User: The target is a carbohydrate-binding protein from Gammaproteobacteria.

Target sequence: MQKRIIGDSRPNKASSMTEPLNLEALADVEVSSEAKEHAIEAALLPGFSGGWRAGIPGPQVIRLLFKQAQPVQCIQLDFLESAIARTQEYILRISADSGQSFREIVRQQWNFNPQGCTAESEQHVVDLPAVSIIELHITPDINNSSAFASLETMRVF

Starting minibinder: MIEILDIYPIEKSRLSLAVIFRYKGSTYIFAVNPHGNYQLELADISIEEAKSVLKEAVKDKETKEKFKKKAPKELEELKKILESQ

Modelled complex:
């Protein structure tokens, strides 16, 4: 069963998923940093494992720039952190006008703990016909500027 | 100024409670769980503004009665998050 946190309209999401957009073909990516052997492609493309990891500590930005504006129904984000306790915050925002303005879709704060929650997975509704940019801003730990960000999966539908 | 539209516990989810509210002409969803995790959907306002207006709203008697009917165990957990940073 898929969970959805709803707004003014309540789409039926009771188990249906479409095939994700082919980001390799459709988008360019900008990323603030990446660790060797944990490049951004590992979070964005099928056929990779281990996800993306930041190359420097602190806040990170991942930006998808569509070569041509795309219809976007939702964005799936998966995070794993089983080694340390940290409080992650992220902002997901989009532009329909090539970066002239942005709309924030969601802001989230999540506590990871090796003895508690080690995974977070969310699907965020967008439902826009012409998205040109998707940005994910990650603060890996709001309490410790030395933490490194990571992202297991980002899929766009 | 703020109108609580719905309050519901979320089953089989990492988030356990959702509050749907209208404020300044827009509708928002604030969702939380007992471990201090939260998110705000349709984020035309900051988390801090959302927490501030919700903090005042949960003092209202009518809102407390809605919690008793729909999510009686979760009001205190929401209040803790609203008082945090």
């Amino acid at each position: 069963m898929q969970k959805r946190i709803i707004g003014d309209s309540r789409p039926n999401k009771a188990s249906s998923m479409t095939e994700p957009l082919n980001l390799e073909a459709l988008a360019d990516v900008e990323v603030s940093s990446e660790a060797k052997e944990h490049a951004i492609e590992a979070a964005l493309l099928p056929g990779f494992s281990g996800g993306w990891r930041a190359g420097i500590p602190g806040p990170q930005v991942i930006r998808l720039l569509f070569k041509q504006a795309q219809p976007v129904q939702c964005i799936q984000l998966d995070f794993l952190e089983s080694a340390i306790a940290r409080t992650q915050e992220y902002i997901l925002r989009i532009s329909a006008d090539s970066g002239q303005s942005f709309r924030e879709i969601v802001r989230q704060q999540w506590n990871f703990n090796p003895q508690g929650c080690t995974a977070e997975s969310e699907q965020h509704v967008v439902d826009l016909p012409a998205v040109s940019i998707i940005e994910l801003h990650i603060t890996p730990d709001i309490n410790n500027s030395s933490a490194f960000a990571s992202l297991e999966t980002m899929r766009v539908f | 100024m703020i109108e609580i539209l719905d309050i519901y516990p979320i089953e089989k989810s990492r988030l356990s409670l959702a509050v749907i509210f209208r404020y300044k002409g827009s509708t928002y969803i604030f969702a939380v769980n007992p471990h201090g995790n939260y998110q705000l959907e349709l984020a035309d306002i900051s988390i801090e503004e959302a927490k501030s207006v919700l903090k005042e709203a949960v003092k209202d008697k009518e809102t407390k009665e809605k919690f008793k009917k729909k999510a009686p165990k979760e009001l205190e957990e929401l209040k803790k998050i609203l008082e945090s940073q």

Expert: Every structure and binding effect here is a computer prediction rather than a measurement.

User: Binder loop residue Leu42 makes a backbone-to-backbone hydrogen bond with target Ile105. Is p.Leu42Ile likely to strengthen binding?

Expert: No, it is predicted to be neutral, so the parent sequence stays. The pose shifts, but Ile42 keeps that bond, which either side chain apparently accommodates.

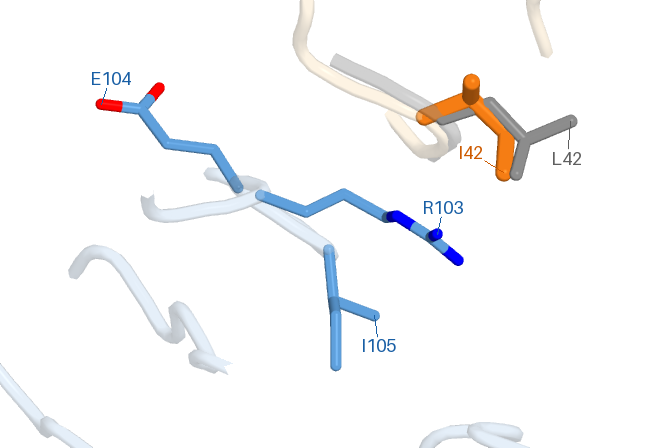
Close-up of p.Leu42Ile near target Glu104 and Ile105, with the old side chain gray, the new one orange and target residues blue. Only one of the repeated predictions is pictured each time, with dashes for its possible hydrogen bonds; the text counts only contacts that most of the models share.

User: Binder Asn37, in strand 4, rests against target Trp110 and hydrogen-bonds to Asn111, including its backbone. How does binding shift, if at all, with p.Asn37Ala?

Expert: Predicted binding falls sharply, and the mutation is dropped. No reliable pose emerges, suggesting that the amide provides an anchor a methyl group cannot replace.

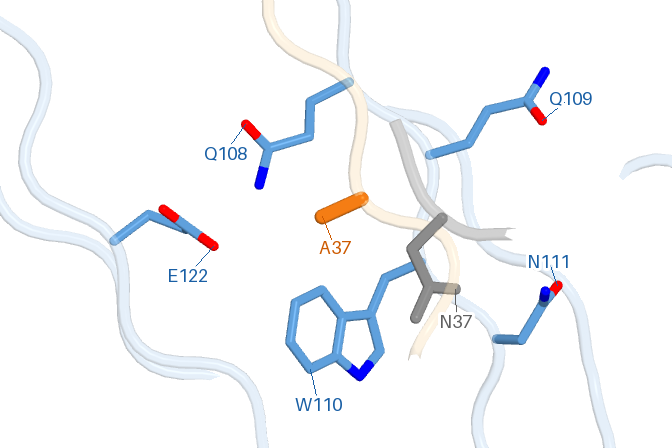
Close-up of p.Asn37Ala near target Trp110 and Asn111.

User: Binder Tyr8 grazes target Ile5 and Ile6, while Lys68 has no stable contact. Arg14 lies against target Trp110 and bonds to Ala119's backbone; Gln39 packs against target Val106 and Gln108, hydrogen-bonding to the latter. Which direction does binding move with p.Tyr8Ser/p.Arg14Gln/p.Gln39Glu/p.Lys68Glu?

Expert: Upward in the prediction, making this the parent sequence. Gln14 keeps arginine's contacts and adds a hydrogen bond to target Ser121's backbone. Glu39 keeps glutamine's, despite nearing the like-charged target Glu122. Ser8 and Glu68 make no lasting contact. The extra bond may help, but no mutation is isolated.

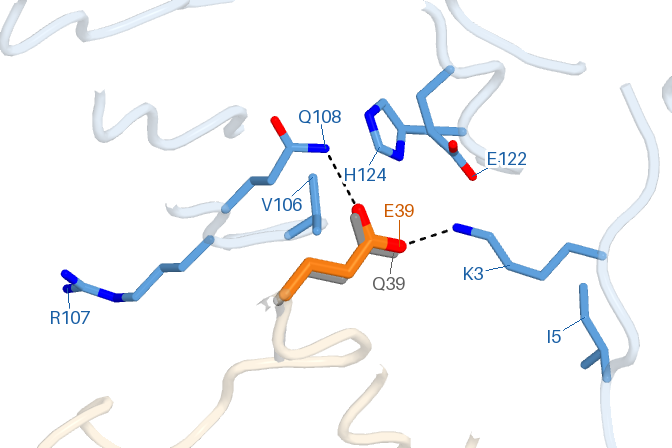
Close-up of p.Gln39Glu near target Val106, Gln108 and Glu122.

User: Binder Lys12 has no stable contact, Ser13 brushes target Glu122, Asn33 brushes target Trp110, and Glu41 skims target Ile105 and Val106. True or false: p.Lys12Glu/p.Ser13Asp/p.Asn33Arg/p.Glu41Asp and the parent sequence bind about equally.

Expert: False; the variant is predicted to bind far worse and is discarded. Arg33 forms a salt bridge with target Glu122 and Asp41 still skims the surface, but binder Gln14 loses its contacts. Acids at binder positions 12 and 13 may be repelled by Glu122, displacing their loop.

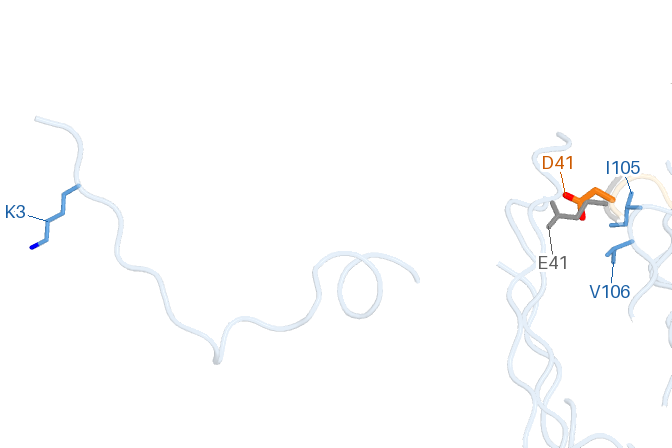
Close-up of p.Glu41Asp near target Ile105 and Val106.

User: Binder Ala31, in strand 3, makes no consistent target contact. Is p.Ala31Tyr likely to strengthen binding?

Expert: Yes, a gain is predicted, and it joins the parent sequence. The ring reaches target Lys13. As the pose adjusts, binder Gly36 bonds to target Asn111 and binder Ile47 meets target Arg107 and Gln108, while Asn37 and Tyr38 of the binder each lose a hydrogen bond. The added packing plausibly outweighs those losses.

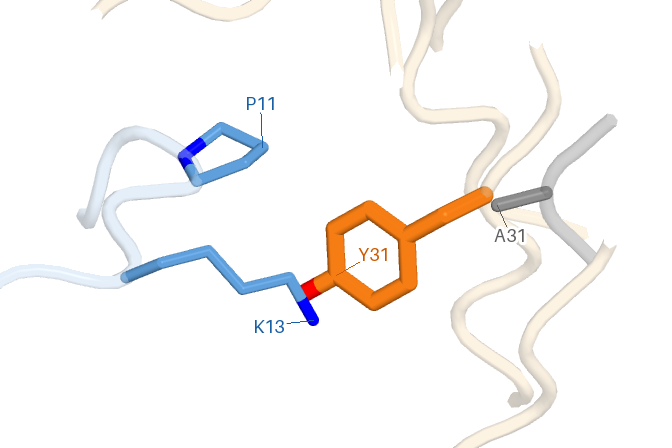
Close-up of p.Ala31Tyr near target Pro11 and Lys13.

User: Binder Glu39 now also forms a salt bridge with target Lys13, and Ile47, in helix 1, covers target Arg107, Gln108 and Gln109. How does binding shift with p.Glu39Thr/p.Ile47Val?

Expert: Steeply downward in the model, so neither is kept. Thr39 retains only the hydrogen bond to target Gln108, and Val47 no longer touches that residue. Both shorter side chains cover less surface, which new polar contacts from binder Lys12 and Ser13 apparently cannot offset.

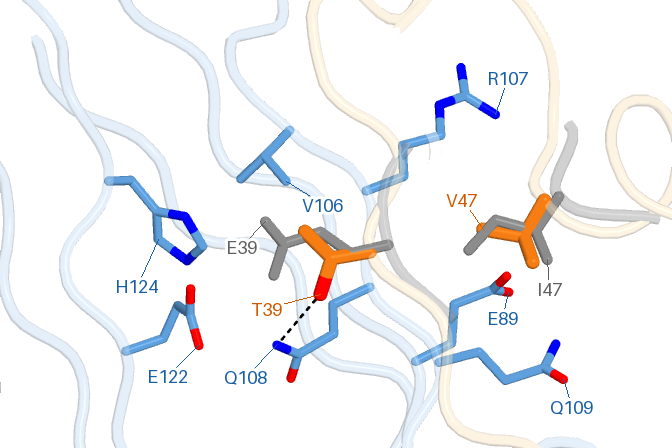
Close-up of p.Glu39Thr/p.Ile47Val near target Val106 through Gln109.

User: Binder Gln14 holds target Trp110, Ala119 and Ser121, Glu41 grazes target Lys13, Ile105 and Val106, Ile47 covers target Arg107 through Gln109, and Glu48 hydrogen-bonds to target Gln109. Which way does binding move with p.Gln14Ala/p.Glu41Lys/p.Ile47Val/p.Glu48Asp?

Expert: Far downward, as predicted, leaving the parent sequence unchanged. Lys41 gains target Glu122 and His124, and Asp48 keeps its bond. However, Ala14 loses both hydrogen bonds to the target backbone, and Val47 again loses target Gln108. Either loss could contribute.

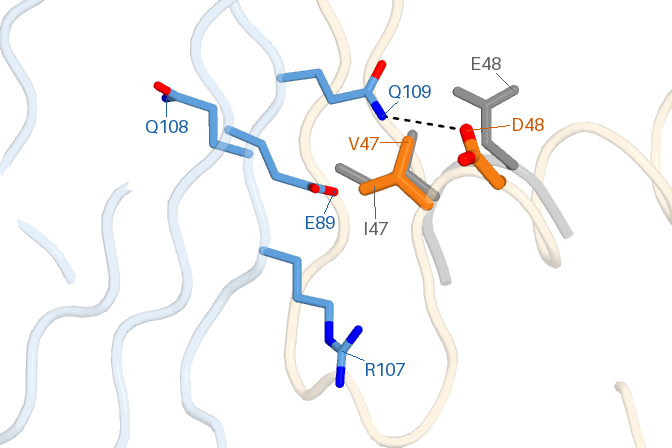
Close-up of p.Ile47Val/p.Glu48Asp near target Arg107, Gln108 and Gln109.

User: Binder Gly36 hydrogen-bonds through its backbone to target Asn111. True or false: p.Gly36Ser binds about as well as the parent sequence.

Expert: True in the prediction, and it is not carried forward. Ser36 keeps the bond, so a small side chain seems tolerated, although binder Gln14 lets go of target Ser121.

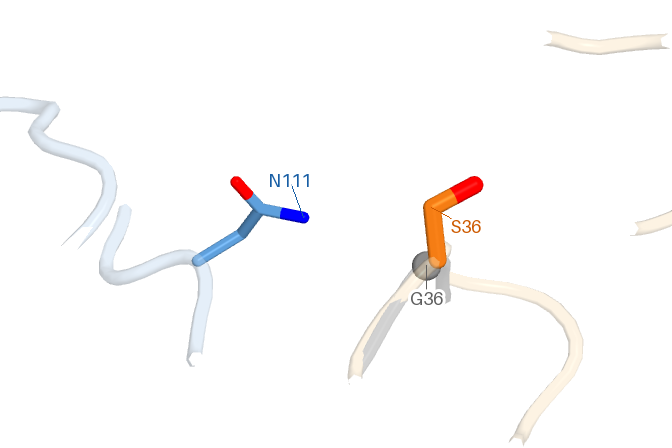
Close-up of p.Gly36Ser beside target Asn111.

User: Binder Leu42 now only brushes target Ile105. Is p.Leu42Pro likely to strengthen binding?

Expert: Yes, predicted binding improves, giving a new parent sequence. Pro42 itself only grazes target Glu104 and Ile105, but binder Ala43 now pairs backbones with Glu104 and packs against it and Val106. Proline's restricted backbone probably shapes the loop to fit, at the cost of one contact each from binder Ile47 and Glu48.

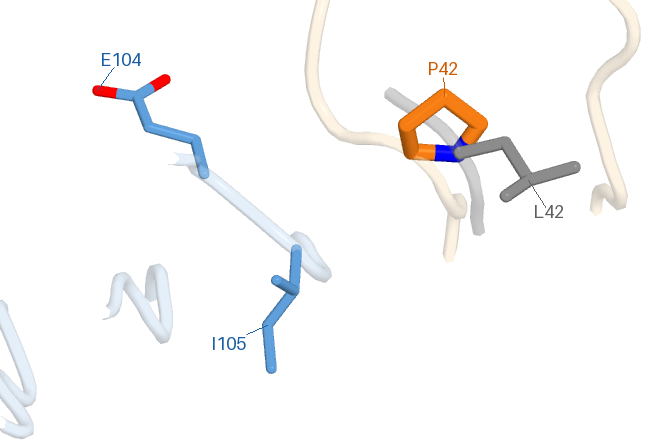
Close-up of p.Leu42Pro near target Glu104 and Ile105.

User: Binder Glu39 contacts target Val106 and Gln108 near the acidic Glu122, and Glu41 rests on target Val106. How does binding shift with p.Glu39Arg/p.Glu41Asp?

Expert: It shifts downward in the model, and both are dropped. Arg39 makes a salt bridge with target Glu122 and reaches His124, but lacks the hydrogen bond to Gln108. The shorter Asp41 leaves target Val106. Matching charges apparently cannot repay those losses.

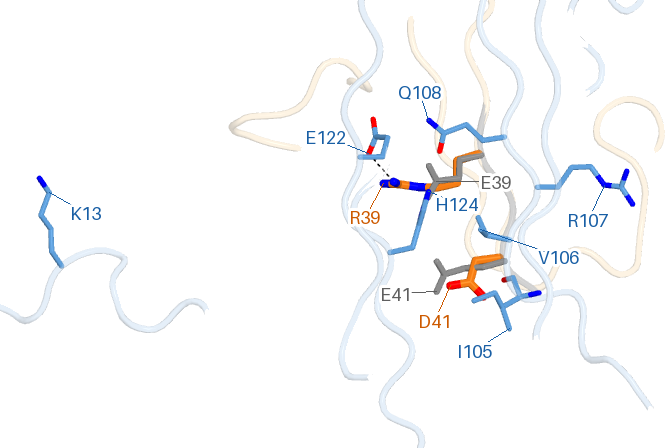
Close-up of p.Glu39Arg/p.Glu41Asp near target Val106, Gln108 and Glu122.

User: Binder Leu15 lies against target Trp110, His35's backbone bonds to target Asn111, Pro42 grazes target Glu104 and Ile105, and Ile47 covers target Arg107 and Gln109. Where does binding go with p.Leu15Tyr/p.His35Asn/p.Pro42Asp/p.Ile47His?

Expert: Predicted binding plunges, so the parent sequence stands. With no dependable pose, contacts cannot explain the result or single out a mutation.

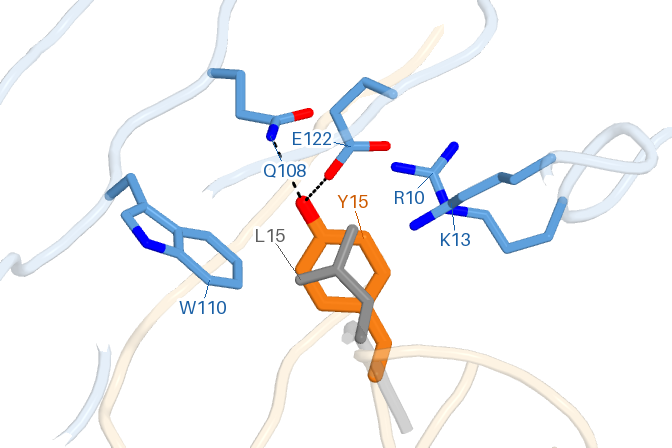
Close-up of p.Leu15Tyr near target Gln108 and Trp110.

User: Binder Glu39 still packs against target Val106 and Gln108, hydrogen-bonding to the latter. True or false: p.Glu39Gly and the parent sequence bind about equally.

Expert: False; it is predicted to bind much worse and is set aside. Gly39 only skims target Arg107 and Gln108. Losing the side chain removes both packing and the hydrogen bond, and glycine may also loosen the strand.

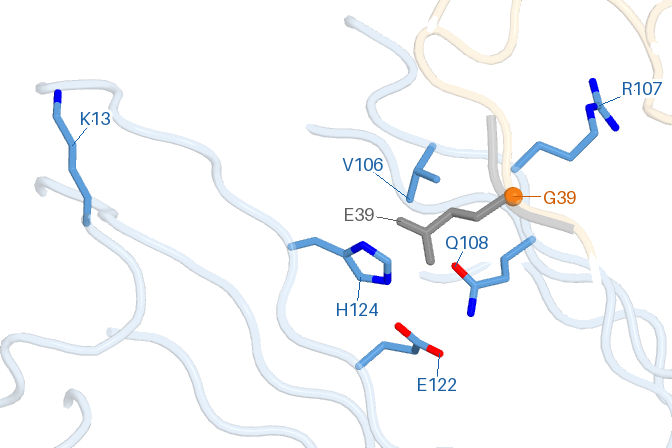
Close-up of p.Glu39Gly near target Val106, Arg107 and Gln108.

User: Binder Pro42 lightly touches target Glu104 and Ile105, and Ile45's backbone bonds to target Arg107. Is p.Pro42Leu/p.Ile45Trp likely to strengthen binding?

Expert: No, a large loss is predicted, and neither is kept. Leu42 pairs backbones with target Ile105 and Trp45 keeps its bond, but binder Ala43 loses its hydrogen bonds to target Glu104 and Arg107 and its packing against Val106. Removing proline probably undoes the loop's fit; tryptophan's share is unknown.

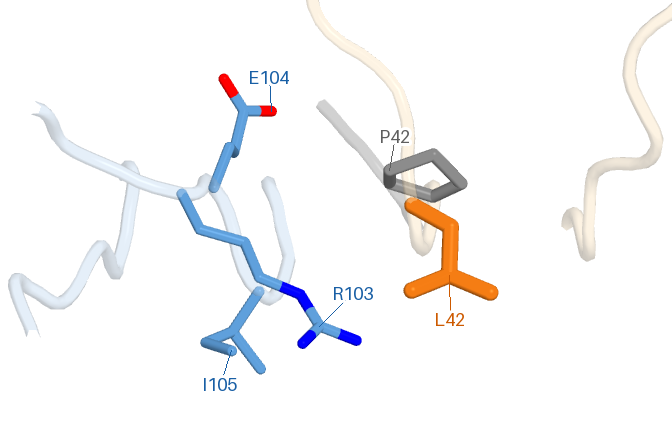
Close-up of p.Pro42Leu near target Glu104 and Ile105.

User: Binder Glu41 rests on target Val106, and Ile47 on target Arg107 and Gln109. How does binding shift with p.Glu41Tyr/p.Ile47Phe?

Expert: Downward in the prediction, so the parent sequence remains. Both rings keep the old contacts, with Tyr41 adding target His124 and Phe47 adding target Glu89 and Gln108. Yet binder Glu39 loses target Val106 and nears the acidic Glu120. The bulk may disturb neighbouring contacts.

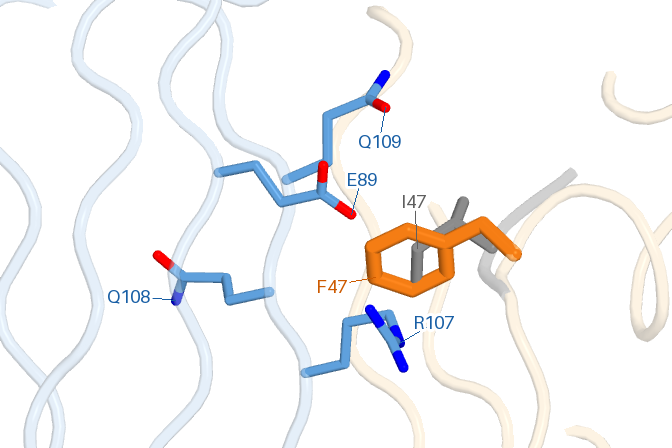
Close-up of p.Ile47Phe near target Glu89, Arg107 and Gln109.

User: With binder Glu39 lying across target Val106 and Gln108, which direction does binding move with p.Glu39Phe?

Expert: Sharply downward in the model, and it is discarded. Phe39 packs against target Gln108 and Trp110 but cannot hydrogen-bond through its ring. The pose shifts and binder Ala43 and Ile45 lose their backbone bonds, suggesting the ring fits only by displacing the binder.

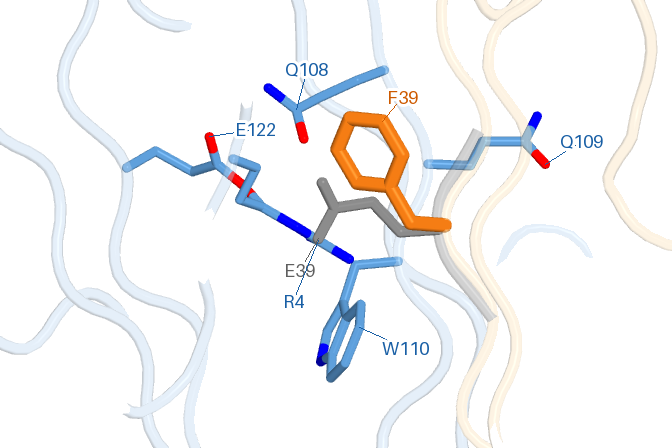
Close-up of p.Glu39Phe near target Gln108 and Trp110, with the old binder laid onto the new pose.

User: Binder loop residue Glu11 brushes target Asn12, and Val32, in strand 3, has no stable contact. True or false: p.Glu11Gln/p.Val32Ala binds about as well as the parent sequence.

Expert: False; it is predicted to bind better and becomes the parent sequence. Neither new residue holds a target contact, though binder Glu39 gains a hydrogen bond to target His124. The effect seems indirect, and the contacts do not reveal which mutation causes it.

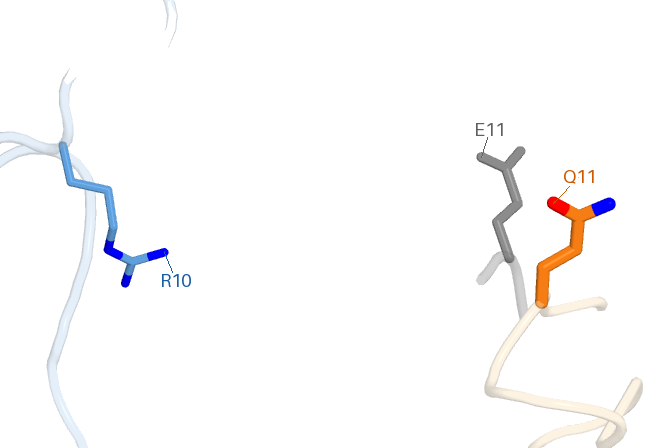
Close-up of p.Glu11Gln near target Arg10.

User: Binder Glu41 sits against target Val106. Is p.Glu41Met likely to strengthen binding?

Expert: No, it is predicted to be neutral and is not adopted. Met41 keeps that packing, while binder Glu39 loses its bond to target His124. Position 41 seems not to need a charge.

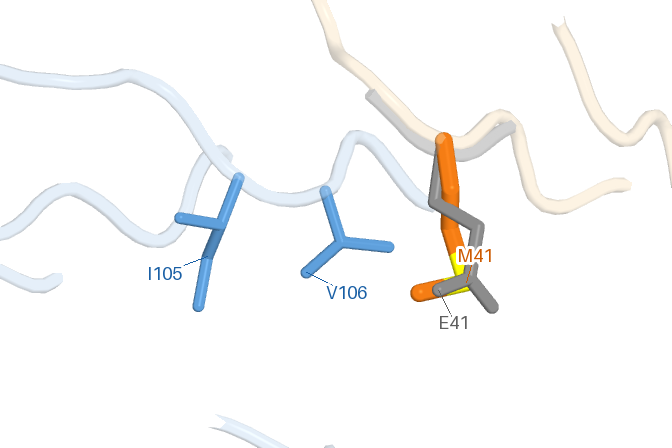
Close-up of p.Glu41Met near target Ile105 and Val106.

User: Which design is best overall?

Expert: The one carrying p.Tyr8Ser/p.Glu11Gln/p.Arg14Gln/p.Ala31Tyr/p.Val32Ala/p.Gln39Glu/p.Leu42Pro/p.Lys68Glu. It is predicted to bind far better than the start, with a confidently modelled interface.

Final sequence: MIEILDISPIQKSQLSLAVIFRYKGSTYIFYANPHGNYELEPADISIEEAKSVLKEAVKDKETKEKFEKKAPKELEELKKILESQ

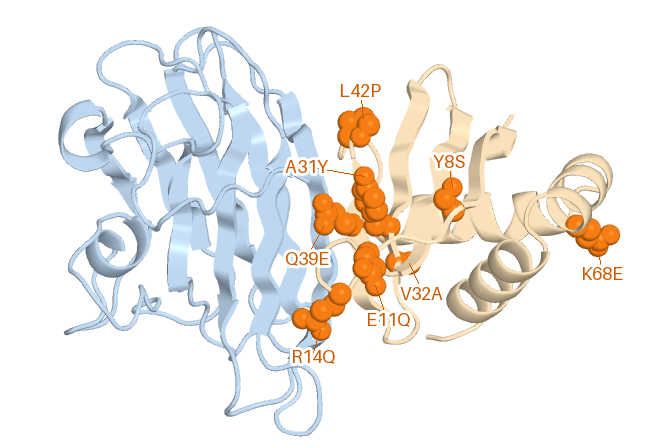
The final complex, with the target pale blue, the binder pale orange and side chains differing from the start as orange spheres.

User: What does this target want from a binder?

Expert: The predictions favor backbone pairing along the target strand from Glu104 to Asn111, supplied by binder Tyr38, Leu40 and Ala43 and aided by proline at 42. Around target Trp110, they favor the binder's Asn37 amide, nonpolar Leu15 and a Gln14 that can reach the target backbone. Binder position 39 suits a medium-length polar side chain such as glutamate, which both packs and hydrogen-bonds to target Gln108. Tyrosine is favored over alanine at binder position 31, and 41 accepts glutamate or methionine against target Val106.

They disfavor alanine at binder position 37 and glycine or phenylalanine at 39. Acids at 12 and 13 and replacements for Ile47 also fare poorly, though only in combinations. New salt bridges to target Glu122 do not rescue predicted binding in the variants that give up existing packing and hydrogen bonds.